Computed binding of nanobody variants to ferrous iron transport protein A

The target is the bacterial ferrous iron transport protein A, and the binder is a nanobody; residues are numbered sequentially along each chain.

Target sequence: MEFGANSPKPLTTFRSGDEIEIVRIPGCGMRKRLADLGITAGACIKVLRSDFSGPVLILVKCVRLAIGRGIASKIICRETSECQLQQQKDENCPA

Starting nanobody sequence: QVQLVESGGGLVQAGDSLRVSCAGSGFFVRMGQKGWFRQAPGKEREFVASISSGGNTNYADSVRGRFTISRDNAESMMYLQMNSLKPEDTAVYYCAASGFWLVGPEDEDLYQYWGQGTQVTVSS

Predicted starting complex, target first:
Amino acid sequence: MEFGANSPKPLTTFRSGDEIEIVRIPGCGMRKRLADLGITAGACIKVLRSDFSGPVLILVKCVRLAIGRGIASKIICRETSECQLQQQKDENCPA
Amino acid sequence: QVQLVESGGGLVQAGDSLRVSCAGSGFFVRMGQKGWFRQAPGKEREFVASISSGGNTNYADSVRGRFTISRDNAESMMYLQMNSLKPEDTAVYYCAASGFWLVGPEDEDLYQYWGQGTQVTVSS
């Protein structure tokens, strides 16, 4: 059985609908800002939109974020099946 | 659709205070990020301040400690209180909004909705 390479890669390389986790966030300032939103290494993210230009749109812990591609290219993520718990797959965030 | 209208600009002297306001229509209150930008004559538009729907604020270094961003959700308003004004604060001030919470809220390219601006002039 061959496991596909789940090598960590920039957030900008993922596509709409991907479920991913953060592996590394460079820079203490960016890490603190994202942590204030509940976004840390290991956080589960659903990619809402990622075209080859424009911001990357994501959903994490009921927060919808727009991230410029320059910043998004520095956030290292990987695909994960462990974040497809029933609570994250189809839950709507509270209004 | 969201419409943004600034008001409260004017001519003041250095050291004065002034409050500019942004009235928002539609779902402005629910917007994930709101902010103020400014553009001096002949210069690029620059970030001034932002406030998220959760209340987190950010300020440009040049205004930190002098300017305060705030909001009144009941009236669908956002404010920028500008104290200790300097001639270098002279600019057209714009309010802006994004439906998303922003990582990097100083990046004007992440905002979808913009007002037409209000002129603030600070004489020496």

All structures and binding outcomes reported here are computed, not measured, and any of them may be mistaken.

The first candidate combines Asn56Thr in CDR2 with Phe100Leu, Val103Phe and Gly104Glu in CDR3, and the set is predicted to be destabilizing for binding. In the starting nanobody, Phe100 lies against target Leu57, Arg64, Leu65 and Ala66. Val103 sits on target Leu34 and Ile67 and forms a backbone hydrogen bond with Ala66, while Asn56 and Gly104 make only marginal contact. The model cannot place the four new residues reliably. Leucine lacks the aromatic ring of Phe100, which may contribute, but the mutations are not separated. The starting design remains the working design.

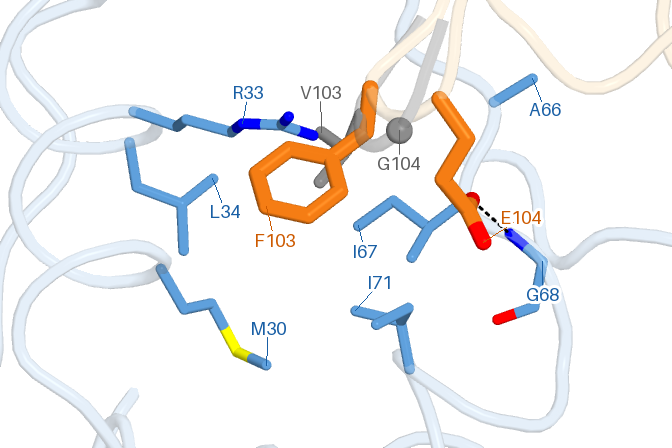
Close-up of Val103Phe and Gly104Glu near target Arg33, Leu34, Ala66, Ile67 and Ile71, with the old side chains gray, the new ones orange and the target's residues blue. Dashes in these pictures mark polar contacts in a single prediction; the discussion ignores those that don't recur across predictions.

Relative to the working design, Gly32Leu in CDR1 makes the nanobody a poorer predicted binder of the target. Gly32 has no lasting contact with the target, and the model finds no dependable position for Leu32. Leucine is much bulkier than glycine, but the contacts do not show why the exchange costs binding. Gly32 is kept.

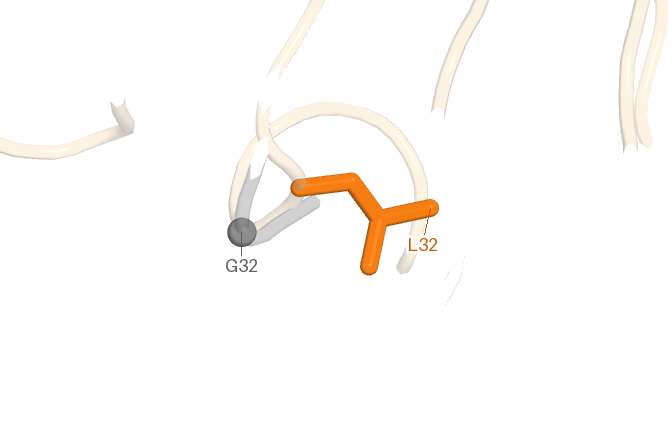
Close-up of Gly32Leu, laid onto the earlier design's pose, with no target residue close enough to be drawn.

For Phe100Leu, Leu102Phe, Val103Thr and Gly104Asp, all in CDR3, the predicted change in binding is downward. The mutations replace the broad contact of Phe100 and the Val103 contacts with target Leu34 and Ile67, along with two residues that only graze the target: Leu102 at Ala66, and Gly104 at Arg33 and Ile71. None of the replacements has a trustworthy placement. Threonine is more polar than valine and may suit the nonpolar Leu34 and Ile67 less well, though its share of the loss is unknown. The working design is unchanged.

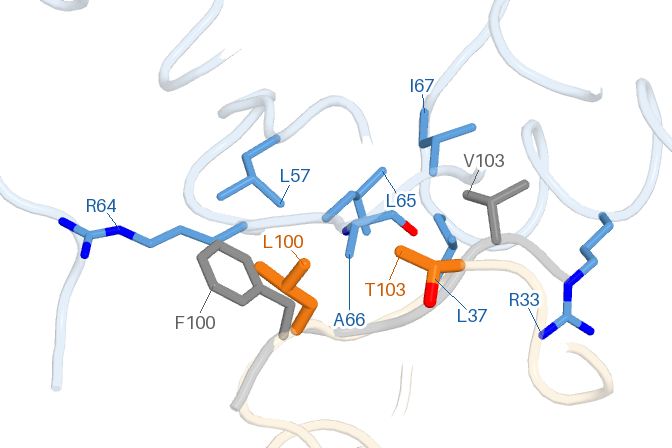
Close-up of Val103Thr and Phe100Leu, laid onto the earlier design's pose, with target Leu57, Arg64, Leu65, Ala66 and Ile67 among the residues drawn.

The candidate with Phe28Met in CDR1, Asn56Ser in CDR2, and Trp101Leu and Gly104Glu in CDR3 is judged worse in predicted binding than the working design. Trp101 is the main contact being altered: its side chain covers target Leu37, Val63 and Leu65, and its backbone hydrogen-bonds with Arg64 and Ala66. Phe28 has no steady contact, and Asn56 just reaches Leu37. The modelled positions of the new residues are too uncertain to interpret, so the loss cannot be assigned to any one of them. None is carried forward.

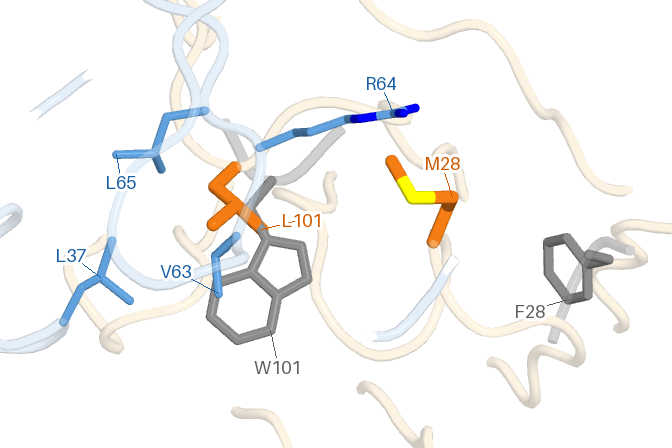
Close-up of Trp101Leu and Phe28Met, with target Leu37, Val63, Arg64 and Leu65 drawn.

Applied to the working design, Trp101Leu with Asp109Ser is predicted to be binding-neutral. Leu101 still covers target Leu37, Val63 and Leu65 and keeps the backbone hydrogen bond with Ala66, but the one with Arg64 is no longer seen. Position 109 has no steady contact before or after. Leucine is smaller than tryptophan yet still hydrophobic, which probably explains why it can serve against these nonpolar residues. Without a gain, the pair is not adopted.

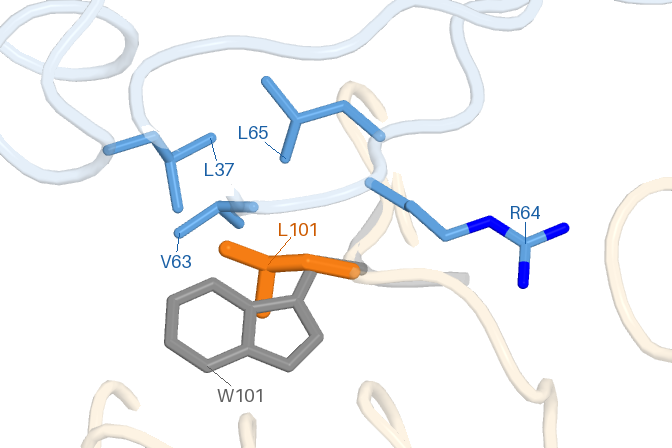
Close-up of Trp101Leu, with target Leu37, Val63, Arg64 and Leu65 drawn.

Gln33Ser in CDR1 together with Trp101Leu makes the nanobody bind the target worse, according to the prediction. Gln33 does not touch the target steadily, and here neither Ser33 nor Leu101 can be positioned with confidence. The same leucine is tolerated beside Ser109, so its effect appears to depend on its companions; the contacts do not explain how. Both original residues stay.

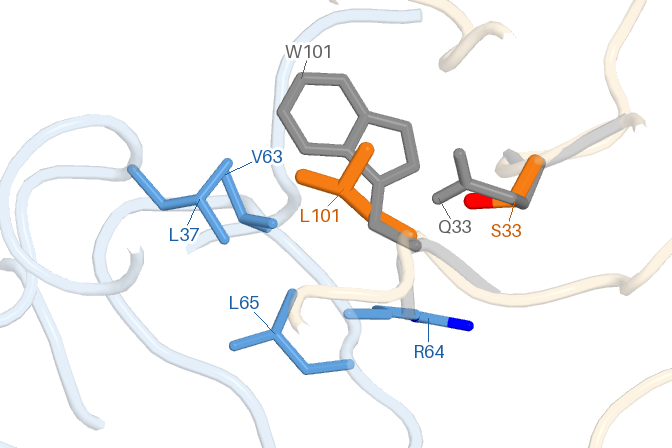
Close-up of Trp101Leu and Gln33Ser, laid onto the earlier design's pose, with target Leu37, Val63, Arg64 and Leu65 drawn.

Leu102Gln, a single mutation in CDR3, is predicted to be destabilizing for binding. Leu102 makes only slight contact with target Ala66, and Gln102 has no reliable modelled position. The likely problem is polarity, since glutamine brings a polar group to a spot beside a nonpolar residue. Leu102 is retained.

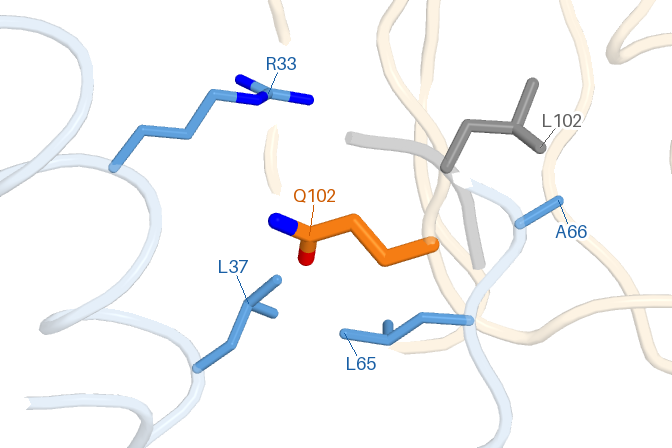
Close-up of Leu102Gln, laid onto the earlier design's pose, with target Arg33, Leu37, Leu65 and Ala66 drawn.

Relative to the working design, Pro105Arg in CDR3 makes the nanobody a poorer predicted binder. Pro105 rests against target Arg33, whereas the placement of Arg105 is unresolved. A plausible reason is charge: the mutation brings a second positive side chain towards Arg33, and like charges repel. Pro105 is kept.

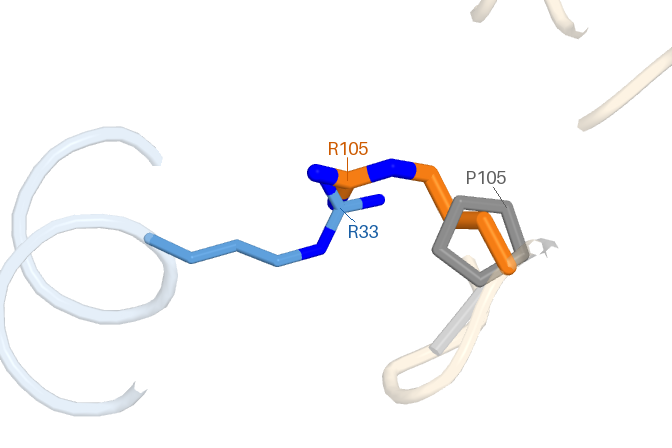
Close-up of Pro105Arg, laid onto the earlier design's pose, with target Arg33 drawn.

For Trp101Leu, Leu102Val, Gly104Glu and Asp109Ser together, predicted binding is up. Glu104 gains a side-chain hydrogen bond to the backbone of target Gly68 and lies against Ile71, where Gly104 had only marginal contact. Leu101 keeps both backbone hydrogen bonds but covers only Leu65, and Phe100 loses its contact with Ala66. Val102 grazes Leu37 and Ala66, and Ser109 grazes Pro55. Trp101Leu with Asp109Ser is neutral without the other two, so the gain may involve Val102, Glu104 or both. All four mutations enter the working design.

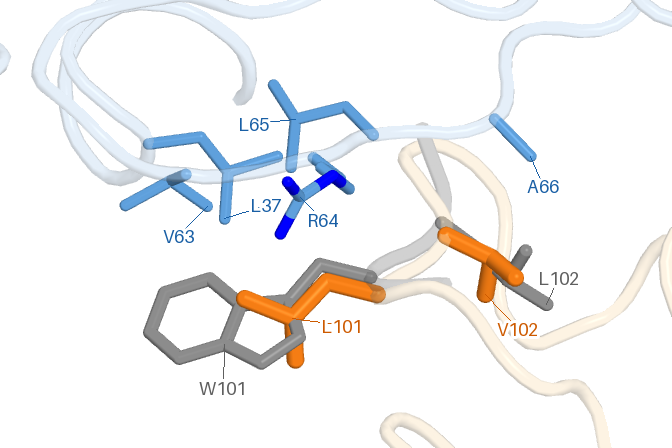
Close-up of Trp101Leu and Leu102Val, with target Leu37, Val63, Arg64, Leu65 and Ala66 drawn.

The candidate with Gln33Ser in CDR1 and Gly99Glu at the start of CDR3 is judged better in predicted binding than the working design. Neither position contacts the target steadily before or after, but the neighbouring Phe100 regains its contact with target Ala66. Glu99 may act indirectly by affecting that neighbour, although the two mutations are not separated and the contacts do not settle the matter. Ser33 and Glu99 are both carried forward.

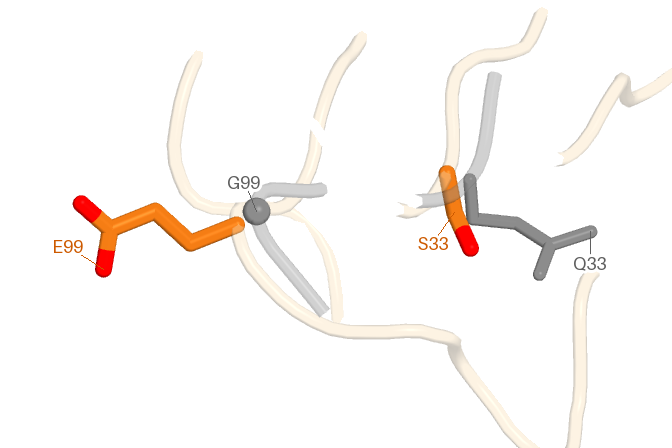
Close-up of Gly99Glu and Gln33Ser, with no target residue close enough to be drawn.

Applied to the working design, Asp107Arg in CDR3 is predicted to disfavor binding. Asp107 has a light contact with target Gly68, and Arg107 has no steady contact at all. The mutation swaps a negative side chain for a longer, positive one, which may be poorly suited to a site that also contains Arg33. Asp107 remains.

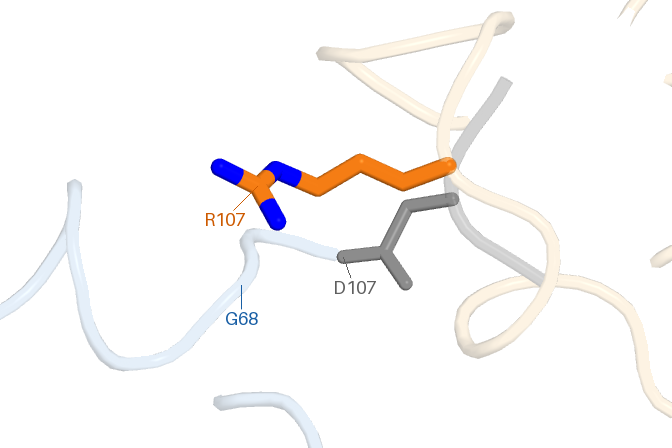
Close-up of Asp107Arg, with target Gly68 drawn.

Phe100Trp, Leu101Phe, Ser109Thr and Leu110Gly make the nanobody bind the target far worse in the prediction. Phe100 and Leu101 cover much of the nonpolar surface around target Val63 and Leu65, and Leu110 rests on Pro55 and Ala66. None of the four new residues can be placed dependably. Glycine has no side chain with which to replace the contacts of Leu110, a likely part of the loss, but the other mutations may matter as much. The working design stands.

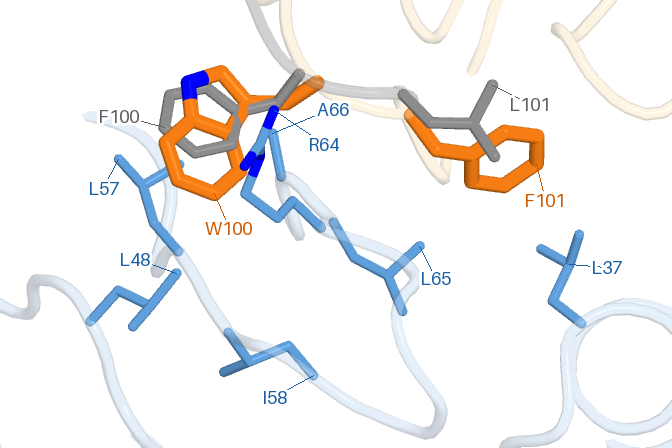
Close-up of Phe100Trp and Leu101Phe, with target Leu48, Leu57, Arg64, Leu65 and Ala66 among the residues drawn.

Ser52Thr in CDR2 with Leu101Arg in CDR3 is predicted to be destabilizing for binding. Position 52 makes no steady contact in either version. Arg101 keeps the backbone hydrogen bonds with target Arg64 and Ala66 and still touches Val63, but it gives up Leu65. A charged side chain is probably less suited than leucine to this nonpolar patch. Ser52 and Leu101 are retained.

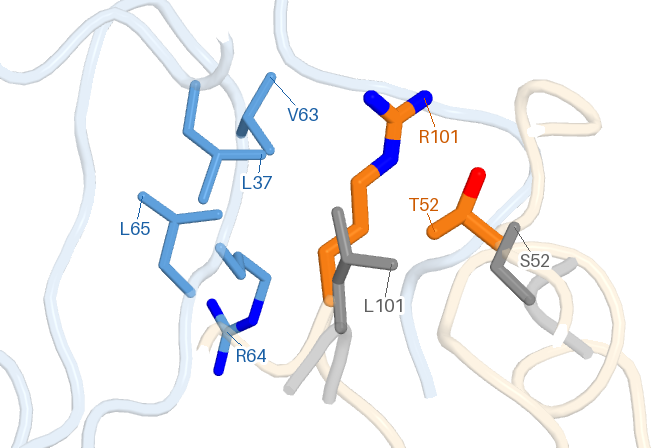
Close-up of Leu101Arg and Ser52Thr, with target Leu37, Val63, Arg64 and Leu65 drawn.

Relative to the working design, Phe100Glu, Leu101Met, Val103Trp and Glu104Ser make the nanobody a far poorer predicted binder. They alter four contacting CDR3 positions at once, including Val103 against target Leu34, Leu37 and Ile67, and Glu104 with its hydrogen bond to Gly68. No replacement has a dependable position. Glu100 would put a negative charge where Phe100 meets Leu57 and Leu65, a probable handicap, but the individual effects cannot be divided. All four mutations are dropped.

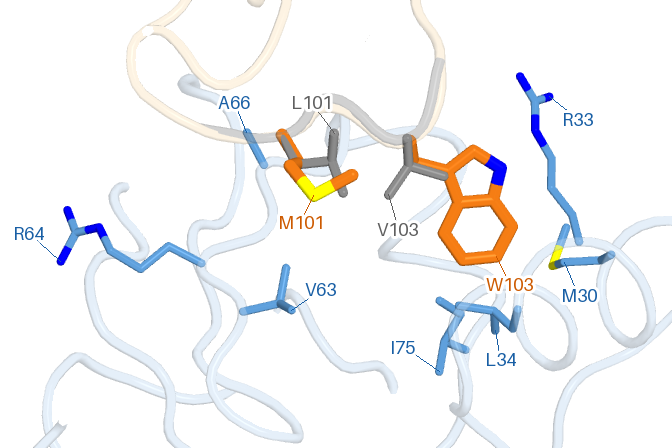
Close-up of Val103Trp and Leu101Met, with target Arg33, Leu34, Val63, Arg64 and Ala66 among the residues drawn.

For Val29Ala in CDR1 with Val102Pro, Glu104Asn and Asp107Glu in CDR3, binding is predicted to fall sharply. Asn104 still lies against target Ile71 but loses the hydrogen bond to the backbone of Gly68. Pro102 and Glu107 keep the slight contacts of their predecessors, and position 29 has none to lose. The missing hydrogen bond may contribute, yet it hardly seems enough to account for so large a drop. The working design is unchanged.

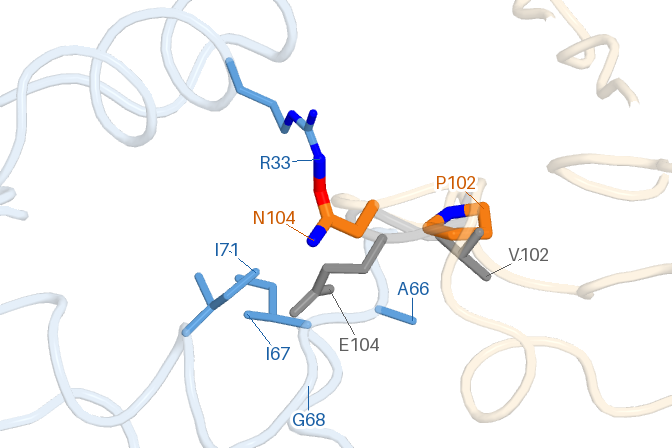
Close-up of Glu104Asn and Val102Pro, with target Arg33, Ala66, Ile67, Gly68 and Ile71 drawn.

The candidate with Phe100Tyr, Glu104Ser, Asp107Thr and Ser109Val is judged worse in predicted binding than the working design. Tyr100 keeps every target contact of Phe100. Ser104, however, only grazes Arg33 and Ile71 and lacks the hydrogen bond to Gly68, while positions 107 and 109 lose their light contacts. The shorter Ser104 side chain is a reasonable suspect, though not an isolated one. None of these mutations is adopted.

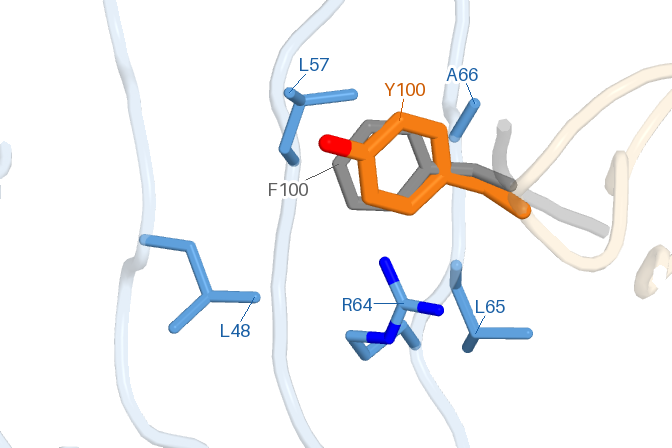
Close-up of Phe100Tyr, with target Leu48, Leu57, Arg64, Leu65 and Ala66 drawn.

Applied to the current working design, Gly32Leu is predicted to favor binding. Leu32 lightly touches target Arg64, where Gly32 has no steady contact. Leucine supplies a side chain that glycine lacks, which may help. The same mutation is unfavorable in the starting nanobody, so its value depends on the surrounding sequence in a way the contacts do not explain. Leu32 joins the working design.

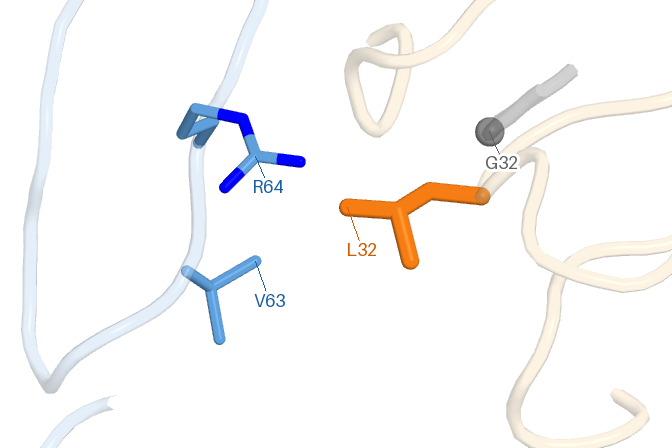
Close-up of Gly32Leu, with target Val63 and Arg64 drawn.

This last candidate is the best overall, with far stronger predicted binding than the starting nanobody and a moderately confident modelled interface. It carries Gly32Leu, Gln33Ser, Gly99Glu, Trp101Leu, Leu102Val, Gly104Glu and Asp109Ser.

Final nanobody sequence: QVQLVESGGGLVQAGDSLRVSCAGSGFFVRMLSKGWFRQAPGKEREFVASISSGGNTNYADSVRGRFTISRDNAESMMYLQMNSLKPEDTAVYYCAASEFLVVEPEDESLYQYWGQGTQVTVSS

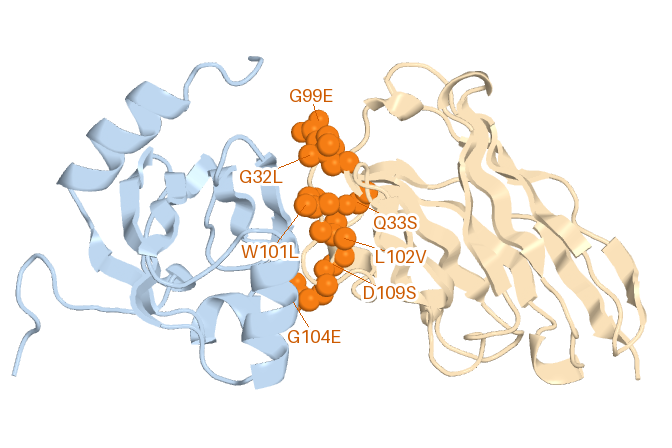
The whole final complex, with the target pale blue, the binder pale orange and the side chains that differ from the start shown as orange spheres.

Taken together, the predictions favor a binder whose CDR3 presents a hydrophobic face to target Leu34, Leu37, Leu57, Val63, Leu65, Ala66 and Ile67. Phe100 is the safest choice at its position: leucine, tryptophan, glutamate and tyrosine appear only in losing combinations. At position 101, leucine can replace tryptophan, but its success depends on its companions, and arginine looks unfavorable. Val103 and Leu110 are also best left as compact hydrophobic residues, though their replacements are never tested alone. The backbone hydrogen bonds of residues 101 and 103 with the target are worth preserving.

Around target Arg33 and Gly68, the predictions favor acidic or neutral side chains. Glu104 can hydrogen-bond to Gly68, but it also appears in losing sets, so it is no guarantee. Glu106 forms a modelled salt bridge with Arg33 in the final design, and its replacement is untested. Arginine is best avoided at positions 105 and 107, where it loses as a single mutation, and so is glutamine at 102. Away from the main contacts, Leu32, Ser33 and Glu99 are worth considering only in a suitable background: Leu32 and Ser33 each fail in one context and succeed in another, and Glu99 is tested only alongside Ser33.